# Mutating a nanobody against an antibiotic biosynthesis monooxygenase

The target, an antibiotic biosynthesis monooxygenase from the Bacteroidota/Chlorobiota group (possibly one domain of it): MPKPLIRIVTMTFRPECAAAFVQLFDSVSDRIRRSPGCRHLTLLRDVDHPARFTTYSVWDSQDHLDDYRATTLFETTWKETKSMFAEPPVATSYVVERSDGAITSNQPLAGT

The starting binder, a 112-residue nanobody: EVQLVESGGGLVQAGGSLRLSCVASGITVSESLMAWYRQPPGNERDWVATIFRGGTFYADSVKGRFTVSRDNAKNTLYLQMNSLEPEDTATYYCWDNKEKIWGQGTLVTVSS

Modelled complex:
């Protein structure tokens, strides 16, 4: 059974853009979550850095993430998001090595 | 040429109100993330308010007292400032995130 892919993207925004980014995320999150192979999508805010956010997403495979990243939805959203950064984002992909919980949930996040 | 011109600053007594304007040329205010900043004498510029698409966002120090808005027909950004206090004394600047430009600033002095 192929292991799901976990994608972690941490973004640091300029002060004037942080809340605007949350609005942008809210406007597209349901469409991202409905992308083929997307199992989960969560936005986290750093407790010590209120303008630093992390997306945590789970995909059926690298190919599914790649397909999403080739969509107009991704291209438009990312172009706008990039304009708001205070520093370059950091993105890393993982597969689960060990787990004692459901961090790769097979049940999609209900209602966004 | 892209240009932002602030106006409407002046001397006002504490508790008073003032409305600032930022007239834009070379950009369309409805399509940009735009912000107000202020620079108190001898201090750094501080973020005040942001308008982006249908959302407005404020620094904690001005929430409930200041309102950012725009008039797309006049290509103008506004900052309505109510319940002014001496700590609001600063030069106020308009900022456009797309072109990364500042206006020249308009001075607001709030007397005790």
């Amino acid at each position: 059974m192929p292991k799901p892919l976990i994608r972690i993207v941490t973004m640091t925004f300029r002060p004037e853009c942080a809340a605007a980014f949350v609005q942008l995320f809210d406007s597209v999150s349901d469409r991202i979550r409905r992308s083929p192979g997307c199992r989960h999508l969560t936005l986290l805010r750093d407790v010590d850095h209120p303008a630093r956010f992390t997306t945590y997403s789970v995909w059926d495979s690298q190919d599914h993430l790649d397909d999403y990243r080739a969509t107009t939805l991704f291209e438009t959203t990312w172009k706008e998001t990039k304009s708001m950064f205070a520093e370059p984002p950091v993105a890393t992909s993982y597969v689960v090595e060990r787990s004692d919980g459901a961090i790769t949930s097979n049940q999609p996040l209900a209602g966004t | 040429e892209v240009q932002l011109v602030e106006s409407g600053g002046g001397l006002v007594q504490a508790g008073g109100s003032l409305r600032l304007s930022c007239v834009a040329s070379g950009i369309t205010v409805s399509e940009s993330l735009m912000a107000w900043y202020r620079q108190p004498p001898g201090n750094e510029r501080d973020w005040v308010a942001t308008i982006f698409r249908g959302g407005t966002f404020y620094a904690d120090s001005v929430k409930g007292r200041f309102t950012v808005s725009r008039d797309n027909a006049k290509n103008t950004l506004y900052l309505q400032m109510n319940s002014l206090e001496p700590e609001d004394t600063a030069t106020y600047y308009c900022w456009d995130n797309k072109e990364k430009i500042w206006g020249q600033g308009t001075l607001v002095t709030v007397s005790s």

The site was mostly helical, comprising the target's Pro15, Glu16, Cys17, Ala19, Ala20, Gln23, Leu24, Glu80, Ser83 and Met84, plus Arg14 in a loop. All three of the binder's CDR loops reached it, as did framework residues Tyr37 and Trp47. Numbering is sequential along each chain, with no antibody scheme applied.

Every structure and binding effect described here was computed, not measured.

## Thr50His

Thr50, in the binder's CDR2, packed against the target's Glu16 and hydrogen-bonded to its backbone. Thr50His was predicted to weaken binding greatly. No reliable pose emerged, perhaps because an imidazole ring was too bulky to stand in for a small hydroxyl-bearing side chain. The starting design was kept.

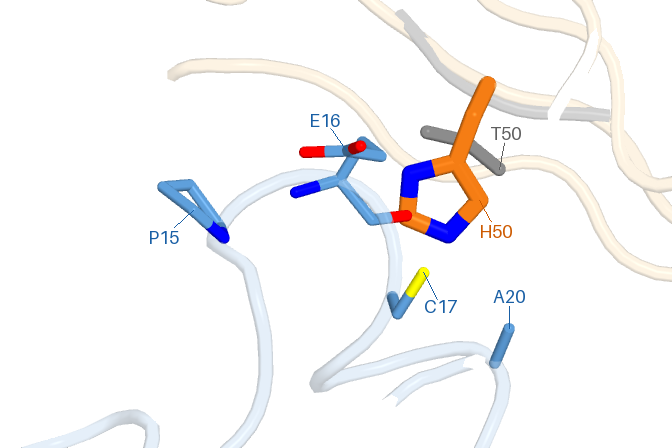
Thr50His overlaid on the earlier pose near Pro15, Glu16, Cys17 and Ala20, with the old side chain gray, the new one orange and target residues blue. In every panel, a dashed line is a polar contact in that particular model; the description keeps to bonds found in a majority of the models.

## Phe52Asn and Phe57Leu

In CDR2, Phe52 lay against the target's Ala20, Glu80 and Met84, with a backbone hydrogen bond to Gln23, while Phe57 covered Ala19, Ala20 and Gln23. With Phe52Asn and Phe57Leu on the binder, predicted binding fell far below the best design so far. The complex could not be modelled confidently. Removing two aromatic rings probably cost packing, though neither mutation could be blamed individually.

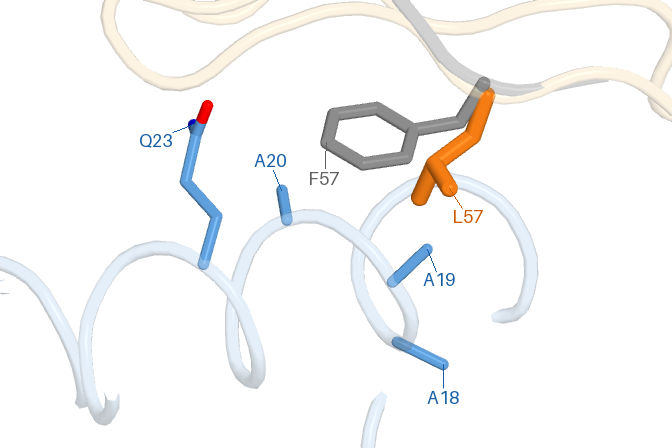
Phe57Leu overlaid on the earlier pose beside target Ala18, Ala19, Ala20 and Gln23.

## Trp95Glu

Trp95, in CDR3, both packed against and hydrogen-bonded to the target's Glu16. Trp95Glu appeared highly detrimental to predicted binding. The variant had no dependable pose. A likely reason was that it replaced a large hydrogen-bond donor with a negative charge beside another carboxylate.

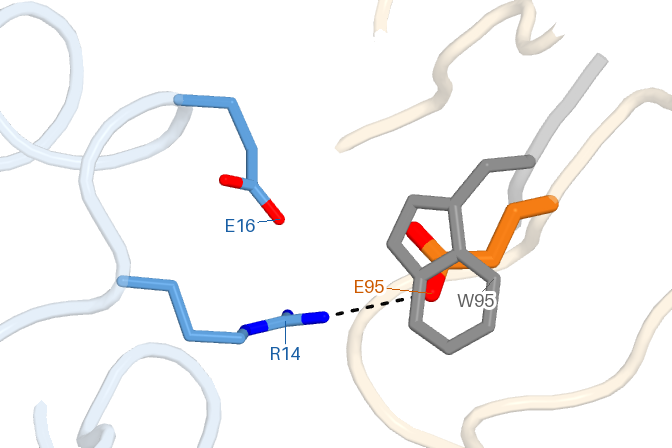
Trp95Glu beside target Arg14 and Glu16.

## Arg53Leu and Asn97Lys

Arg53 of CDR2 formed a salt bridge with the target's Glu80, and Asn97 of CDR3 hydrogen-bonded to the backbone of Ser83. Following Arg53Leu and Asn97Lys, the binder was expected to bind much more weakly. Its placement became uncertain. Leucine could not form the salt bridge, and lysine may have been repelled by the target's Arg14; either could have mattered.

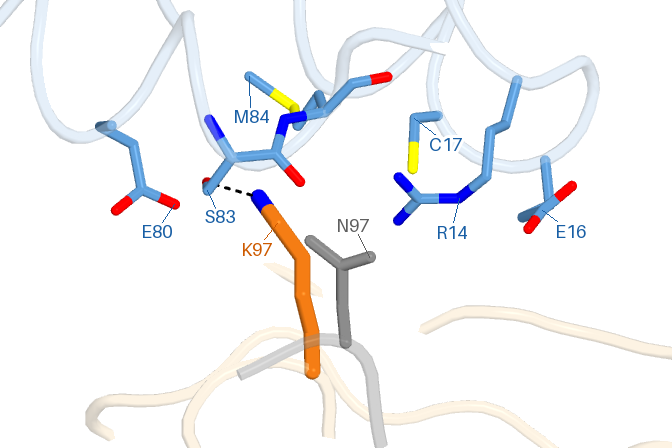
Asn97Lys among target Arg14, Glu16, Cys17, Glu80, Ser83 and Met84.

## Gly54Val

Gly54, in CDR2, only grazed the target's Gln23. Gly54Val sharply weakened predicted binding. No convincing pose was found, which so slight a contact did not explain. Valine's branching next to the backbone may have strained the loop.

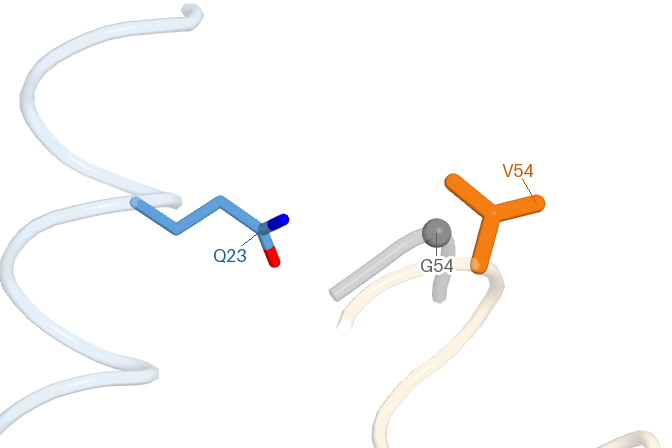
Gly54Val near target Gln23.

## Phe57Trp

The binder's Phe57 rested on the target's Ala19, Ala20 and Gln23. With Phe57Trp, computed binding dropped far below the best design so far. The model gave no trustworthy pose, suggesting that the larger indole fitted this patch poorly despite being aromatic.

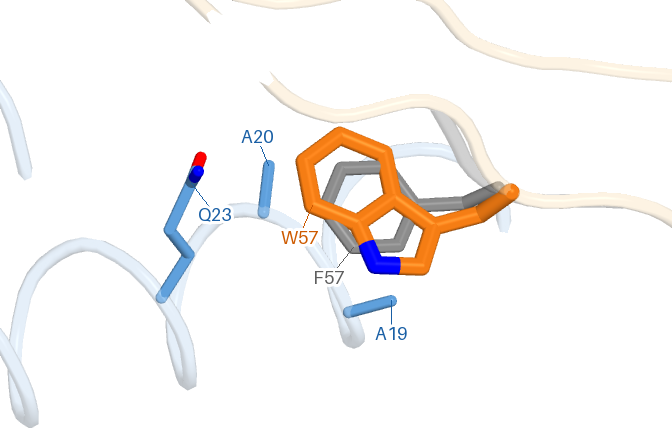
Phe57Trp beside target Ala19, Ala20 and Gln23.

## Lys100Ser

Lys100, in CDR3, hydrogen-bonded to the backbone of the target's Ser83. Lys100Ser appeared very damaging to modelled binding, and the starting design remained the best. The variant could not be placed reliably. Serine was probably too short to reach Ser83, but one lost bond hardly explained so large an effect.

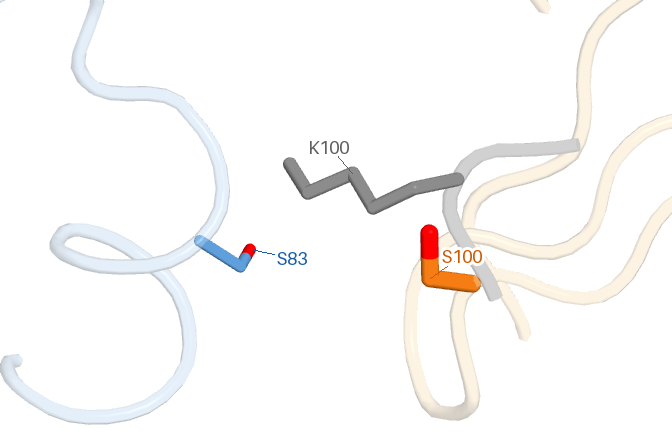
Lys100Ser near target Ser83.

## Phe52Tyr

The binder's Phe52 packed against the target's Ala20, Glu80 and Met84, and its backbone bonded to Gln23. Following Phe52Tyr, the binder was predicted to bind more strongly, and this became the best design so far. Tyr52 kept those contacts and added a hydrogen bond to Glu80. The hydroxyl apparently gave the carboxylate a partner at no cost to ring packing.

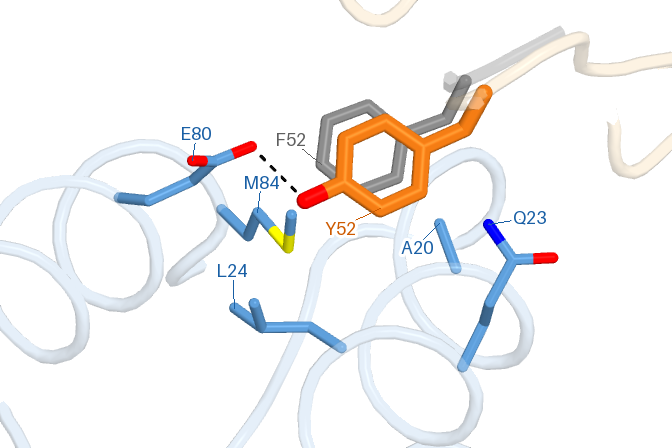
Phe52Tyr among target Ala20, Gln23, Leu24, Glu80 and Met84.

## Gly55Phe

Gly55 of CDR2, which initially made a backbone hydrogen bond to the target's Gln23, now only brushed it. Gly55Phe improved predicted binding and was carried forward.

Phe55 packed against Gln23, and its neighbours adjusted. The binder's Tyr52 exchanged its backbone bond to Gln23 for packing, Arg53 gained a hydrogen bond to the target's Ser27, and Thr50 stopped packing against Glu16. Covering more of Gln23 plausibly outweighed the losses, since even a polar side chain offers surface for a ring to lie on.

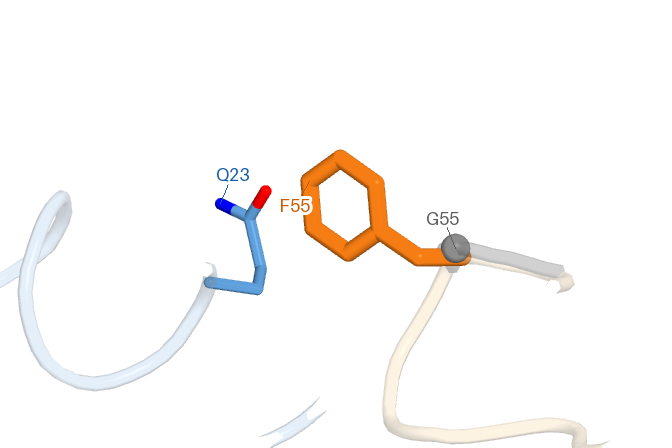
Gly55Phe beside target Gln23.

## Leu33Ile

Leu33, in CDR1, packed against the target's Cys17. With Leu33Ile on the binder, predicted binding was far lower than for the best design so far. Ile33 touched Met84 instead of Cys17. The two side chains are isomers, so the cause was probably shape, with isoleucine branching closer to the backbone.

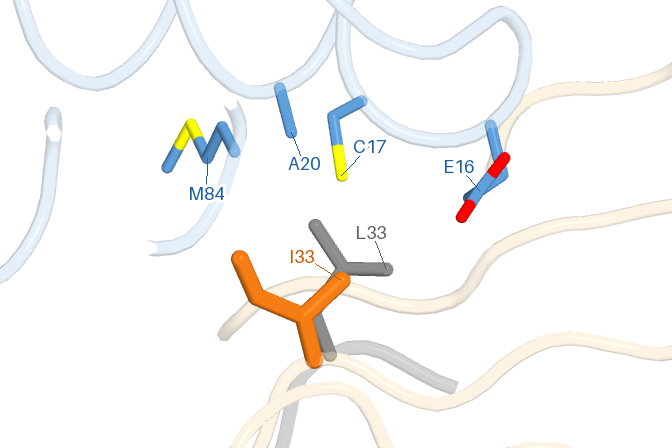
Leu33Ile among target Glu16, Cys17, Ala20 and Met84.

## Phe55Tyr

The binder's Phe55 lay against the target's Gln23. Phe55Tyr appeared inconsequential for predicted binding, so phenylalanine stayed. Tyr55 made the same contact. Unlike at position 52, the added hydroxyl found no partner on the target, which likely explained the lack of gain.

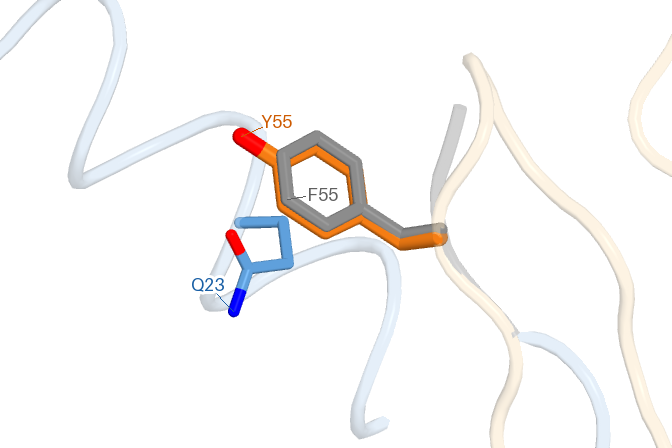
Phe55Tyr beside target Gln23.

## Arg53Lys and Asn97Leu

The binder's Arg53 bonded to the target's Ser27 and formed a salt bridge with Glu80. Asn97 by now hydrogen-bonded to Arg14 as well as the Ser83 backbone. Following Arg53Lys and Asn97Leu, the binder was expected to bind more strongly, and both mutations were kept.

Lys53 retained only the salt bridge, while Leu97 traded the hydrogen bonds for packing against Cys17 and Met84. The binder's Trp95 gained contact with Arg14. Lys100 lost its bond to Ser83, which was evidently dispensable here, and no longer sat near the like-charged Arg14. Nonpolar packing and reduced repulsion may both have helped, but neither mutation was tested alone.

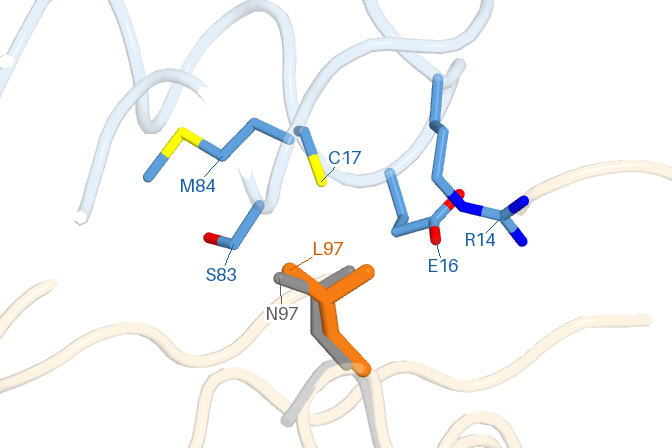
Asn97Leu among target Arg14, Glu16, Cys17, Ser83 and Met84.

## Tyr52Leu and Lys100Arg

The binder's Tyr52 contacted the target's Ala20, Gln23, Glu80 and Met84 and hydrogen-bonded to Glu80, whereas Lys100 hardly reached Ser83. Together, Tyr52Leu and Lys100Arg greatly weakened predicted binding. No credible pose remained. Losing the ring and its hydroxyl was the likelier cause, although arginine could have contributed.

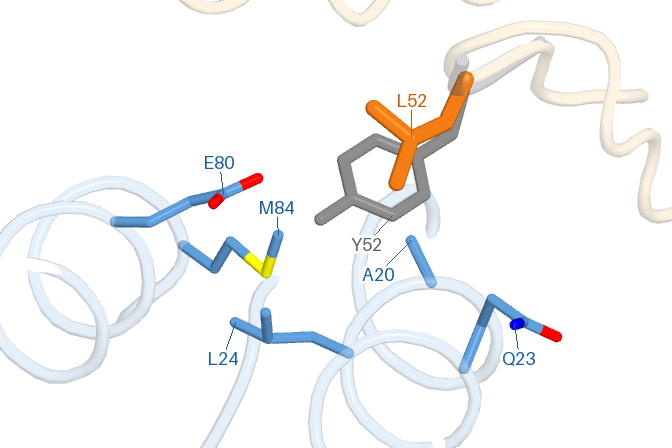
Tyr52Leu overlaid on the earlier pose among target Ala20, Gln23, Leu24, Glu80 and Met84.

## Tyr52Trp and Gly54Asp

The binder's Tyr52 spanned the target's Ala20, Gln23, Glu80 and Met84, while Gly54 made no lasting contact. With Tyr52Trp and Gly54Asp, computed binding was about level with the best design so far, and the pair was not adopted.

Trp52 preserved the packing and the hydrogen bond to Glu80, and also reached Leu24. Asp54 stayed clear of the target. Position 52 seemed to accept another aromatic donor, and position 54 did not strictly need glycine, though opposing effects could have cancelled.

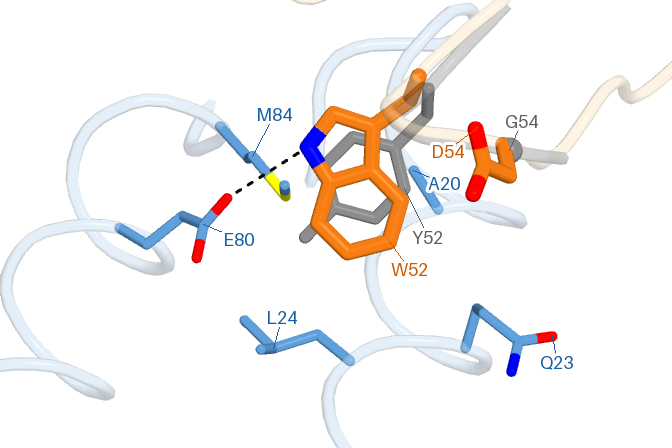
Tyr52Trp and Gly54Asp with target Ala20, Gln23, Leu24, Glu80 and Met84.

## Val29Ile and Lys53Arg

Val29 of CDR1 had no persistent target contact, and the binder's Lys53 paired with the target's Glu80. Val29Ile with Lys53Arg appeared neutral for predicted binding, and neither was kept. Ile29 made no steady contact either, while Arg53 held the salt bridge and regained Ser27. Either cation seemed adequate, hinting that the earlier paired gain owed more to Leu97.

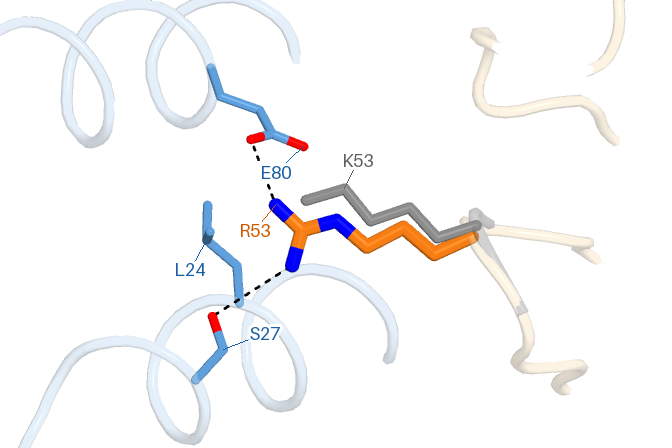
Lys53Arg near target Leu24, Ser27 and Glu80.

## Lys53Arg and Phe57Trp

The binder's Lys53 formed the salt bridge to the target's Glu80, and Phe57 covered Ala19, Ala20 and Gln23. Following Lys53Arg and Phe57Trp, the binder was predicted to bind far more weakly. The pose was unresolved. Tryptophan was the probable cause, since it had been harmful alone and arginine had been tolerated.

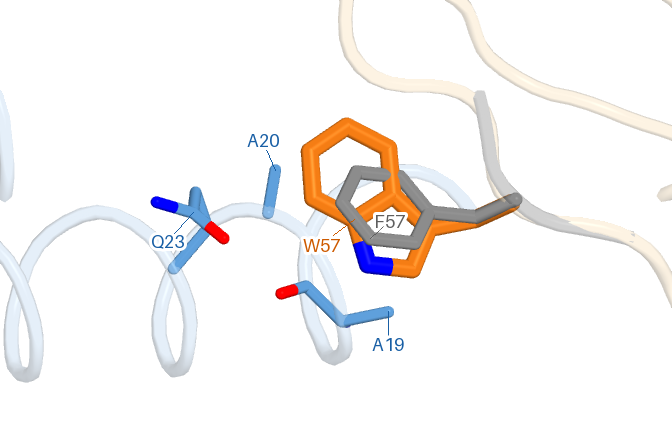
Phe57Trp overlaid on the earlier pose beside target Ala19, Ala20 and Gln23.

## The best design

The best design carried Phe52Tyr, Arg53Lys, Gly55Phe and Asn97Leu. It had a confidently modelled interface and was predicted to bind far better than the starting nanobody.

Its sequence: EVQLVESGGGLVQAGGSLRLSCVASGITVSESLMAWYRQPPGNERDWVATIYKGFTFYADSVKGRFTVSRDNAKNTLYLQMNSLEPEDTATYYCWDLKEKIWGQGTLVTVSS

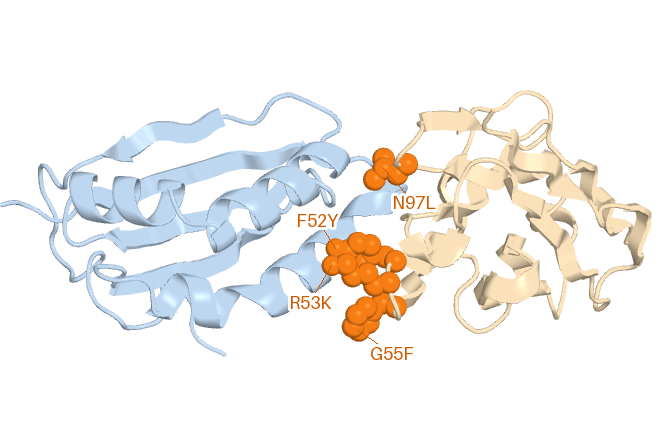
The whole final complex, with the target pale blue, the binder pale orange and side chains differing from the start as orange spheres.

## What this target wants from a binder

The predictions favored enclosing the target's Glu16 with hydrogen-bonding and packing partners, notably the binder's Thr50 and Trp95. Ala35, Tyr37 and Trp47 also surrounded it but were never varied.

Along the target's Ala19, Ala20 and Gln23, they favored aromatic rings on the binder: an aromatic donor at 52 that also reached Glu80, phenylalanine or tyrosine at 55, and phenylalanine at 57. Lysine or arginine at 53 supplied the salt bridge to Glu80. The target's Cys17 and Met84 were best served by leucines at binder positions 33 and 97.

The predictions argued against histidine at 50, glutamate at 95, tryptophan at 57, serine at 100, and the beta-branched isoleucine at 33 or valine at 54. Removing the ring at 52 or 57, removing the charge at 53, and placing lysine at 97 or arginine at 100 also looked risky, though these were seen only in paired mutations.